Side-chain changes in a minibinder against HypA

A proline sits in a loop just ahead of the last strand of HypA, a hydrogenase maturation factor from Nitrospira. This loop and strand lie within the site addressed by a 71-residue minibinder made of one strand and three helices.

Target sequence: MHEVHLMGQVVKAVSQALREANGAKPSVVRLKVSALSHLLDHDPSQLQTAFDVASHGTAAAGAALDIVTVPVEGTCRRCGVKSQVRQIDAACEACGSHDLDIVPGPEVVVHDVTVTE

Starting binder: SRYRIGFMKQLEEAAARLARRLIAEGGYSFEEMVEEILEVLRYWIDEDEREEGERMVRRVVRRVIREVLAQ

Predicted complex (target, then binder):
């Protein structure tokens, strides 16, 4: 249940931000999501449902998700060429090697929350 | 109203992992580590957030160096 765990982390971050906004009601949560995240295997409606479940009974409830995909860069260990990587098992576009150095970054980050007052 | 929340805290763990990796590889000065980490995270940090990102990365690198030296 990887997506449920990640949405729990999202709700925690959103809830913390809303405490700083004195209880304003959220309308949109913008997420930056790694292009390699399995969250992106889901339809937007499935992700919205997971967020709705995780946020129920919290200050974050009722917000719509706005998902922004963040590119990932890999460096070929064989030839040194850098390229954007769209999947974990991608091959180097220059030489075909599967030996890519993909430095781990975050999977998902809550960038901002739009509120109504 | 749109709130840009303190997402730099969410990036701190990634920056710390990168700093530990660079220290283990060796051969990086402090400034080189900061620049390399900022390059890796560039797609996460909007242009108007660059100074805040740099301050966060410098703080994280100093912290990780202290932690490694204490071992």
């Amino acid at each position: 249940m990887h997506e449920v765990h990640l949405m729990g982390q999202v709700v925690k971050a959103v809830s913390q931000a809303l405490r700083e906004a004195n209880g304003a009601k959220p309308s949109v949560v913008r997420l930056k999501v790694s292009a390699l995240s399995h969250l992106l295997d889901h339809d937007p409606s499935q992700l919205q449902t997971a967020f709705d479940v995780a946020s129920h009974g919290t200050a974050a409830a009722g917000a719509a998700l706005d998902i922004v995909t963040v590119p990932v860069e890999g460096t070929c260990r064989r030839c040194g060429v850098k390229s954007q990587v769209r999947q974990i098992d991608a091959a180097c576009e220059a030489c075909g090697s599967h030996d890519l150095d993909i430095v781990p970054g975050p999977e998902v980050v809550v960038h901002d929350v739009t509120v109504t007052e | 109203s749109r709130y840009r929340i303190g997402f730099m805290k969410q990036l701190e763990e990634a920056a710390a992992r990168l700093a530990r990796r660079l220290i283990a590889e060796g051969g990086y000065s402090f400034e080189e580590m900061v620049e390399e980490i900022l390059e890796v995270l560039r797609y996460w940090i909007d242009e108007d957030e660059r100074e805040e990102g740099e301050r966060m990365v410098r703080r994280v690198v100093r912290r990780v160096i202290r932690e490694v030296l204490a071992q």

Every structure and outcome here is a computed view of the interface, and none is a laboratory result. Each step makes a change to the working design, the best binder up to that point, and is judged against it.

Step 1. Does A14S reduce the binder's affinity for the target? Prediction: No, it leaves it about as is. Ala14, in the binder's first helix, rests against target Pro106, while serine only grazes that proline and the adjacent Gly105. A hydroxyl seems to gain nothing on this largely nonpolar patch, and alanine stays.

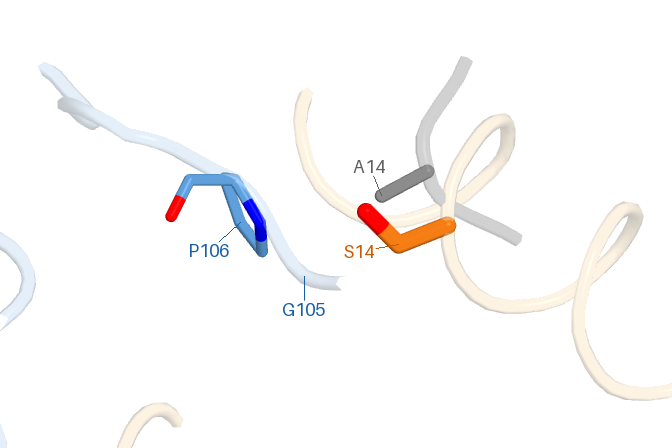
A14S beside target Gly105 and Pro106, with the old side chain in gray, the new one in orange and target residues in blue. Only one of the repeated predictions is pictured each time, with dashes for its possible hydrogen bonds; some don't hold up in repeat predictions, and the text doesn't count them.

Step 2. Does Y3R strengthen binding to the target? Prediction: Yes, it strengthens binding. On the binder's strand, Tyr3 lies against target Ala21 and Val115 and pairs its backbone with target Val113. Arginine pairs with target Val115 instead and forms a salt bridge with Glu117, while binder Ser1 moves its backbone bond from target Val115 to Glu117. The strand has slid by two residues, into an alignment that the charge pair probably favors. Y3R joins the working design.

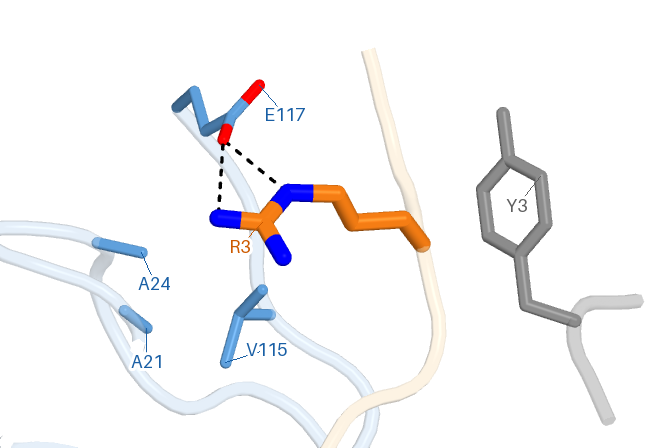
Y3R, with the old binder laid onto the new pose, near target Ala21, Val115 and Glu117.

Step 3. Is binding increased, decreased or unchanged by L11Q? Prediction: Increased. Leu11, in the binder's first helix, leans on target Val109, whereas glutamine hardly reaches target Val109 and His111. The benefit may be indirect: binder Phe7 settles onto target Ala17 and Val110, and binder Gln10 gains a hydrogen bond to the backbone of target Val108, although binder Ile5 loses some packing. L11Q is carried forward.

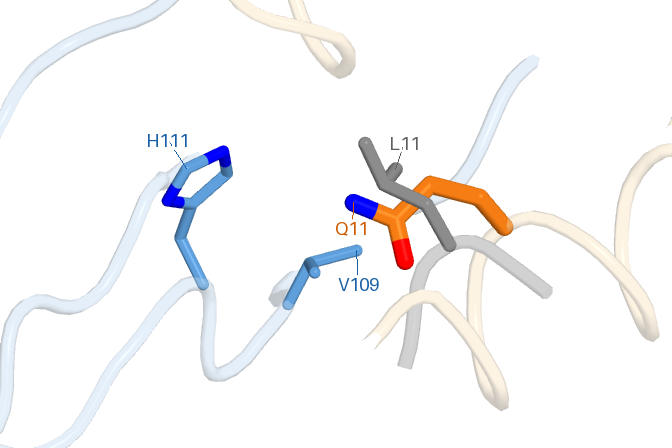
L11Q beside target Val109 and His111.

Step 4. Is the W44N variant affinity-enhancing, affinity-reducing or neutral? Prediction: Strongly affinity-reducing. Trp44, in the binder's second helix, is surrounded by target Lys32, Val33, Ser34, Val70, Pro106 and Val109. Asparagine makes only glancing contact, and binder Leu41 also comes away from target Pro106. A small polar side chain probably leaves this mostly hydrophobic pocket unfilled. The change is dropped.

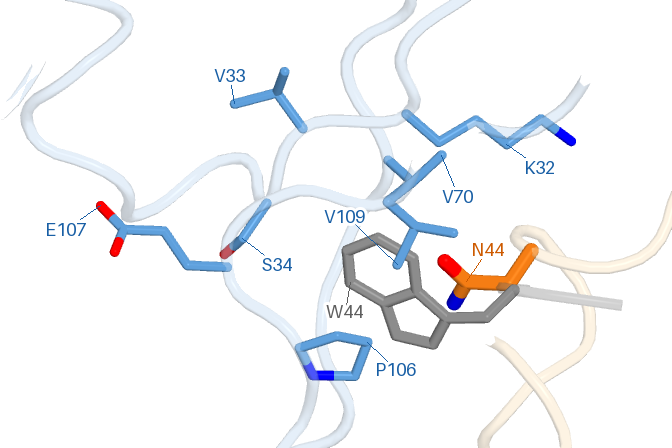
W44N among target Lys32, Val33, Ser34, Val70, Pro106 and Val109.

Step 5. Is the L41D variant worth synthesizing if the goal is tighter binding? Prediction: No, it probably binds far worse. Leu41, in the binder's second helix, touches target Pro106. With aspartate the binder cannot be placed reliably, so there are no new contacts to read. A charge in this nonpolar spot might disturb the interface or the binder's own fold. Leucine stays.

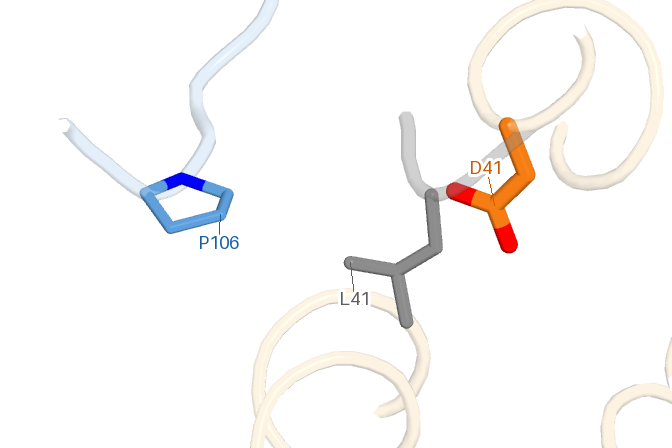
L41D beside target Pro106.

Step 6. Would you expect Y43F to loosen the binder's hold? Prediction: No, the hold is essentially unchanged. Tyrosine and phenylalanine at this position in the binder's second helix both cover target Val70 and Pro71, and both hydrogen-bond through their backbone to target Lys32. The hydroxyl appears dispensable, but removing it brings no gain, so Tyr43 remains.

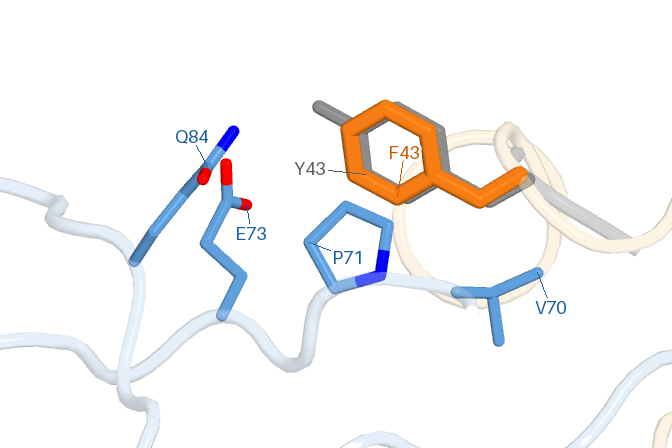
Y43F near target Val70, Pro71, Glu73 and Gln84.

Step 7. Does R4I reduce affinity for the target? Prediction: Yes, it reduces it sharply. Arg4, on the binder's strand, forms a salt bridge with target Asp112. Isoleucine turns instead to the hydrophobic patch of target Ala17, Ala21 and Val115, and binder Ser1 and Arg3 lose their backbone bonds to target Glu117 and Val115. A greasy residue here seems to pull the strand out of its favored alignment. Arginine is kept.

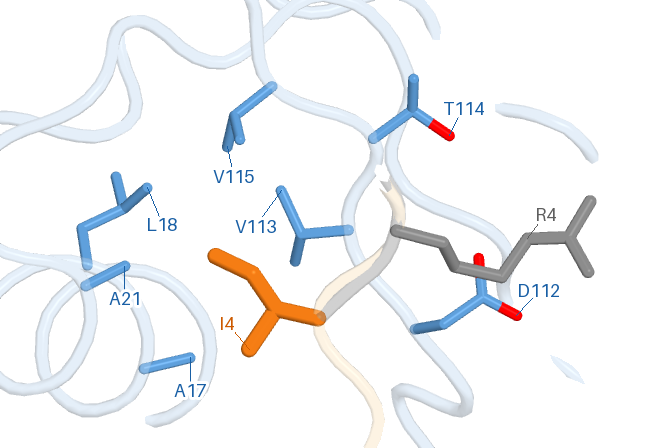
R4I with target Ala17, Ala21, Asp112, Val113 and Val115.

Step 8. Does S1N strengthen binding? Prediction: No, binding stays about the same. The binder's first residue pairs with target Glu117 backbone to backbone, which asparagine does as readily as serine. A salt bridge between binder Glu39 and target Lys82 disappears at no evident cost. The working design keeps serine.

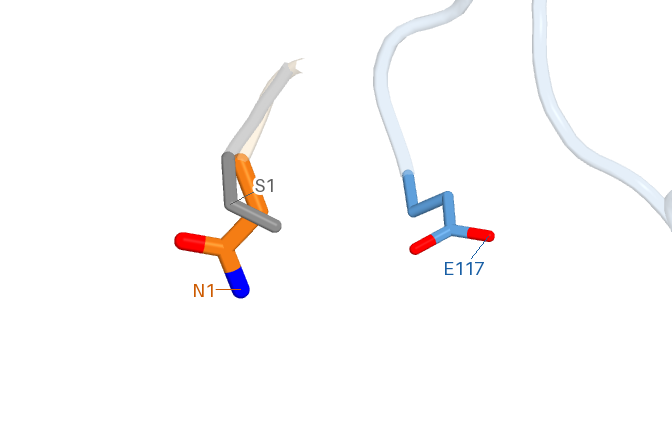
S1N beside target Glu117.

Step 9. Does I5A leave binding increased, decreased or unchanged? Prediction: Decreased. Ile5, on the binder's strand, pairs with target Val113 and presses against Val115. Alanine keeps the backbone bond and touches target Ala17, but gives up Val115, and binder Phe7 leaves target Ala17 and Val110. The larger side chain probably helps seat the strand on this hydrophobic surface, and it is retained.

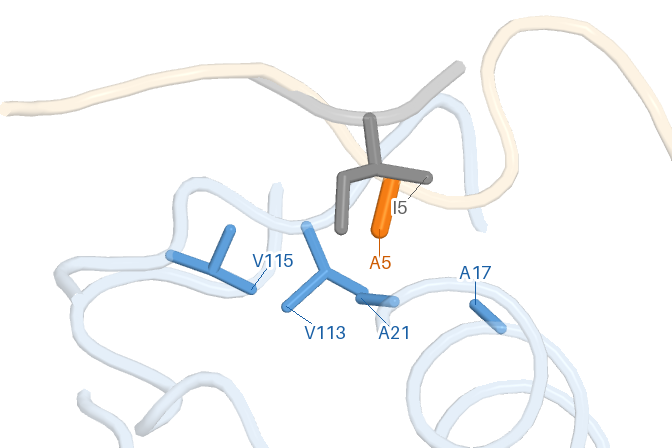
I5A among target Ala17, Ala21, Val113 and Val115.

Step 10. Would F7W count as affinity-enhancing, affinity-reducing or neutral? Prediction: Affinity-reducing. Phe7, on the binder's strand, tucks between Ala13 and Ala17 of the target's helix and Val110 of its strand. Tryptophan lies on target His111 and Asp112 instead, and binder Gln10 loses its bond to target Val108. The indole may be too bulky for the groove. Phenylalanine stays.

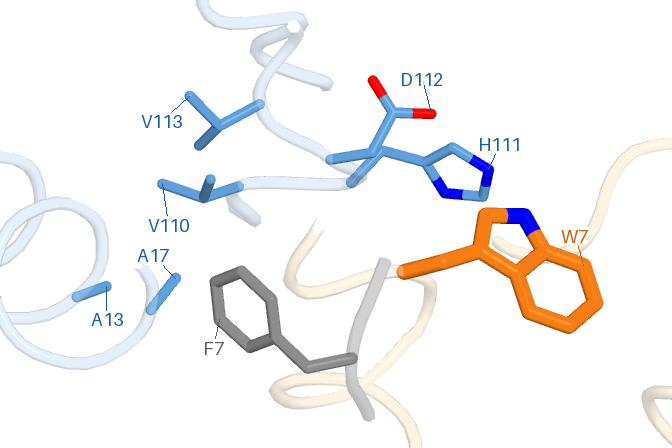
F7W with target Ala13, Ala17, Val110, His111 and Asp112.

Step 11. Is R3Y worth making for tighter binding? Prediction: No, it probably binds much worse. Returning tyrosine to the binder's strand, now with Gln11 present, removes the salt bridge to target Glu117 and shifts the backbone pairing from target Val115 back to Val113. Binder Arg4 also loses its bridge to target Asp112. This supports the idea that Arg3 sets the strand's alignment, and it remains in place.

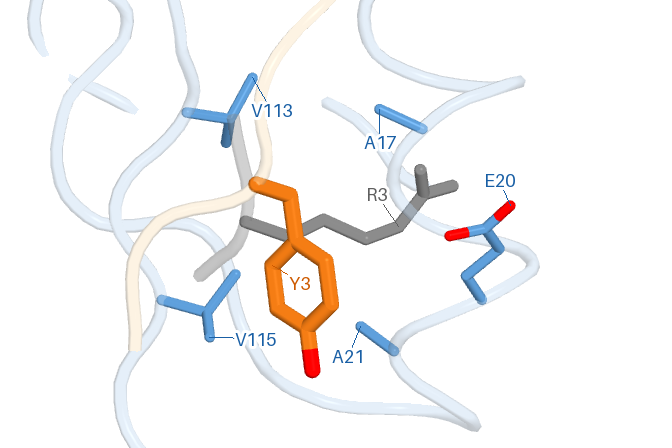
R3Y, with the old binder laid onto the new pose, near target Ala17, Glu20, Ala21, Val113 and Val115.

Step 12. Would you expect W44Y to loosen the hold on the target? Prediction: No, it tightens it. Tyrosine gives up the binder tryptophan's contacts with target Val33 and Ser34 but still fits among target Lys32, Val70, Pro106 and Val109. It also hydrogen-bonds to the backbone of that proline. An aromatic ring with a polar tip plausibly suits a nonpolar pocket that has a backbone carbonyl within reach. W44Y enters the working design.

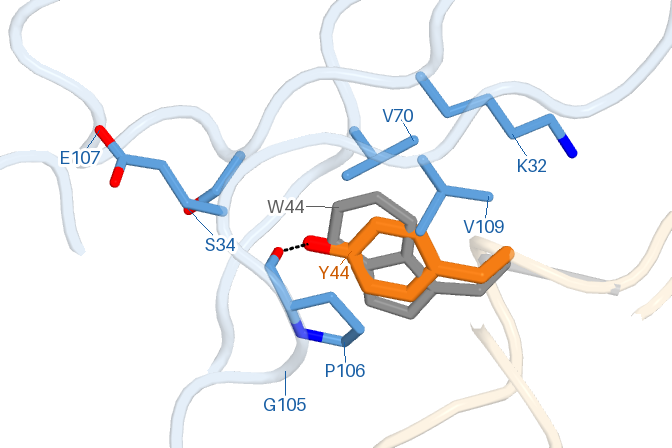
W44Y among target Lys32, Ser34, Val70, Pro106 and Val109.

Step 13. Does Y44V lower the binder's affinity? Prediction: Yes, it lowers it greatly. The change removes the ring that occupies the pocket and the hydroxyl that can bond to target Pro106, and no dependable arrangement of the complex emerges. Taken with the asparagine result, this suggests that binder position 44 needs an aromatic ring's size and reach, and that hydrophobicity alone is insufficient. Tyrosine stays.

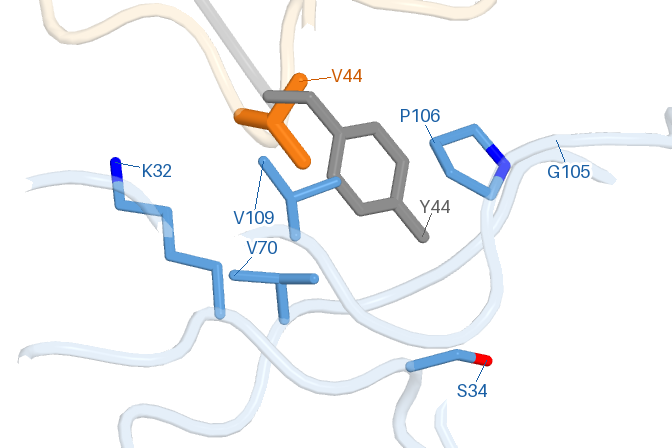
Y44V with target Lys32, Val70, Pro106 and Val109.

Step 14. Does A70S make binding stronger? Prediction: No, it stays much the same. Position 70 lies in the binder's third helix, where neither alanine nor serine makes lasting contact with the target. A hydrogen bond appears elsewhere, between binder Tyr43 and target Gln84, without noticeable benefit. The change is not adopted.

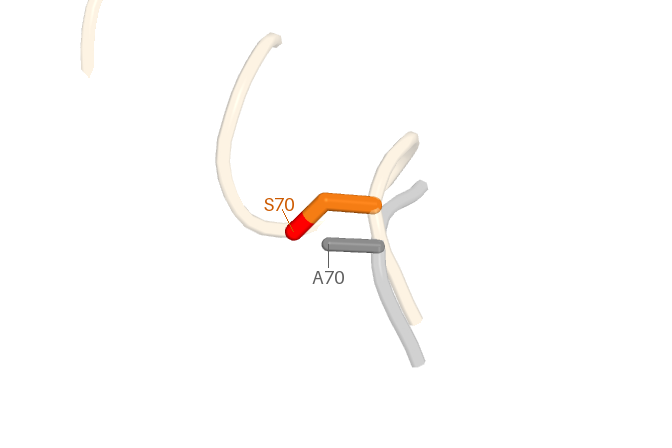
A70S on the binder, with no target residue close enough to be drawn.

Step 15. Is binding increased, decreased or unchanged with R2Q? Prediction: About unchanged. Arg2, on the binder's strand, hydrogen-bonds to target Ser27 and lies across target Thr114 and Thr116. Glutamine keeps the hydrogen bond and the Thr114 contact, letting go only of Thr116. These uncharged polar neighbors seem not to require a positive partner. The working design retains arginine.

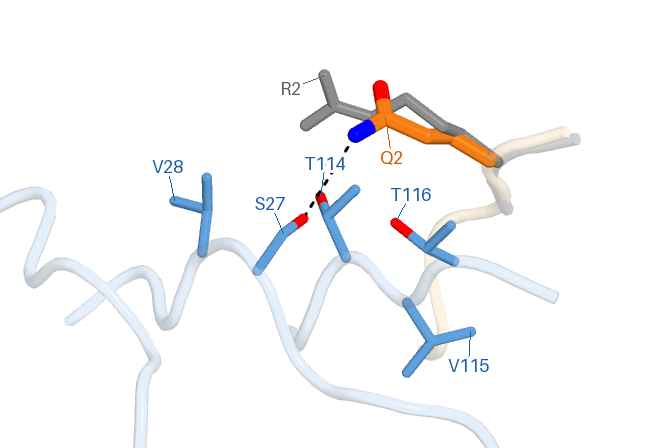
R2Q near target Ser27, Thr114 and Thr116.

Step 16. Is the Q10V variant affinity-enhancing, affinity-reducing or neutral? Prediction: Strongly affinity-reducing. Gln10, in the binder's first helix, lies against target Val109 and hydrogen-bonds to the backbone of the flanking Val108 and Val110. Valine preserves the nonpolar contact but has no amide to make those bonds. Although this stretch of the target is all valine, its backbone apparently needs a polar partner. Glutamine is kept.

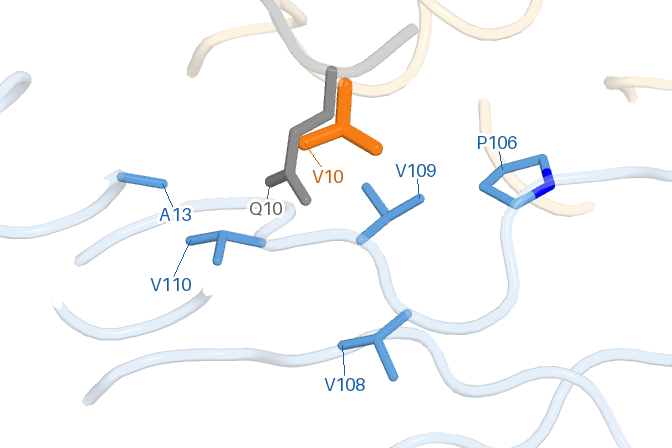
Q10V beside target Val108, Val109 and Val110.

Step 17. Is Y43W worth synthesizing for tighter binding? Prediction: Probably not; binding looks unchanged. Tryptophan keeps the binder tyrosine's contacts with target Lys32, Val70 and Pro71 and extends to Gln84. Binder Glu36 also gains a salt bridge with target Lys82. The contacts do not explain why these additions bring no advantage. The working design keeps Tyr43.

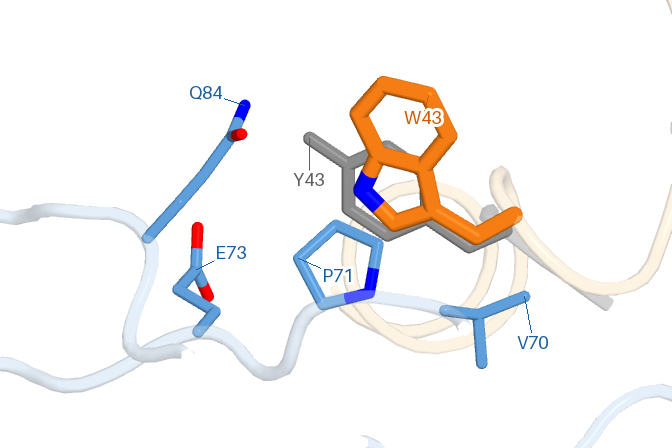
Y43W near target Val70, Pro71, Glu73 and Gln84.

Step 18. Would you expect R4K to loosen the binder's hold? Prediction: No, the hold is about the same. Lysine lacks the salt bridge that binder Arg4 makes with target Asp112, and both side chains sit near the positive charge of target Arg30. Since lysine is tolerated and isoleucine is not, the bridge itself may matter less than having a polar residue that stays off the hydrophobic patch. Arginine remains.

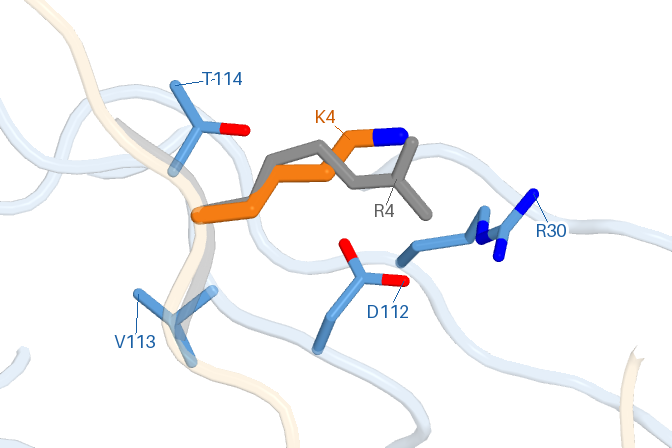
R4K beside target Arg30 and Asp112.

Step 19. Does Q11F reduce affinity for the target? Prediction: Yes, by a wide margin. Binder Gln11 only brushes target Val109 and His111, while phenylalanine presses against both. Its neighbor, binder Gln10, then loses its contact with target Val109 and its bond to the backbone of Val108. That bond is also absent with leucine at position 11, so a bulky hydrophobic residue here may keep Gln10 from seating fully. Glutamine stays.

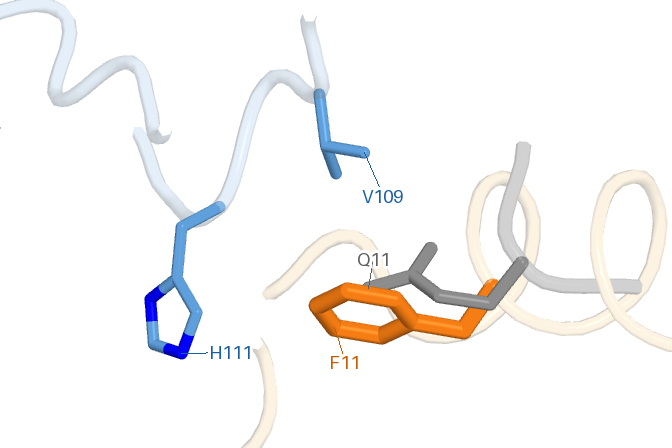
Q11F beside target Val109 and His111.

The best design overall carries Y3R/L11Q/W44Y. It is predicted to bind far better than the starting binder, and its interface is modelled with confidence.

Final binder: SRRRIGFMKQQEEAAARLARRLIAEGGYSFEEMVEEILEVLRYYIDEDEREEGERMVRRVVRRVIREVLAQ

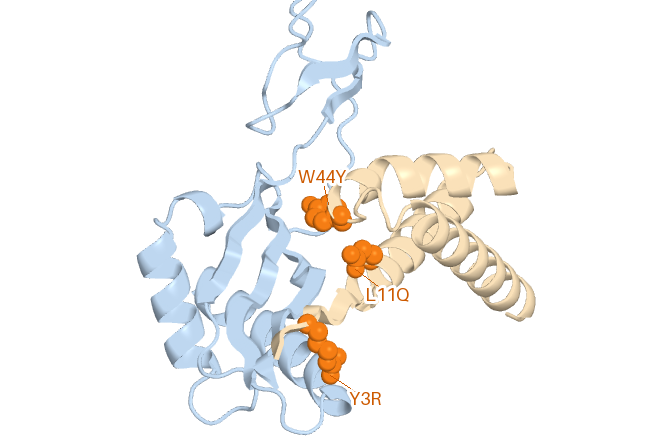
The whole final complex, with the target in pale blue, the binder in pale orange and the side chains of Y3R/L11Q/W44Y as orange spheres.

What does this target want from a binder? The predictions favor a strand that pairs with the target's last strand from Val113 to Glu117. Arginine at binder position 3 appears to set that alignment by reaching target Glu117. Position 4 does well with arginine or lysine, and poorly with isoleucine. Binder Ile5 and Phe7 supply hydrophobic side chains of suitable size for target Val115, Ala17 and Val110, where alanine at 5 seems too small and tryptophan at 7 too large.

On the binder's helices, the predictions favor glutamine at 10 to bond with the backbone of target Val108 and Val110, and glutamine over leucine or phenylalanine beside it at 11. The pocket by target Pro106 calls for an aromatic ring at binder position 44, with tyrosine the best of those tried, and a nonpolar Leu41 nearby. Small residues at 44 and aspartate at 41 are best avoided. Binder position 43 accepts phenylalanine, tyrosine or tryptophan, and the mild changes tried at 1, 2, 14 and 70 make little predicted difference.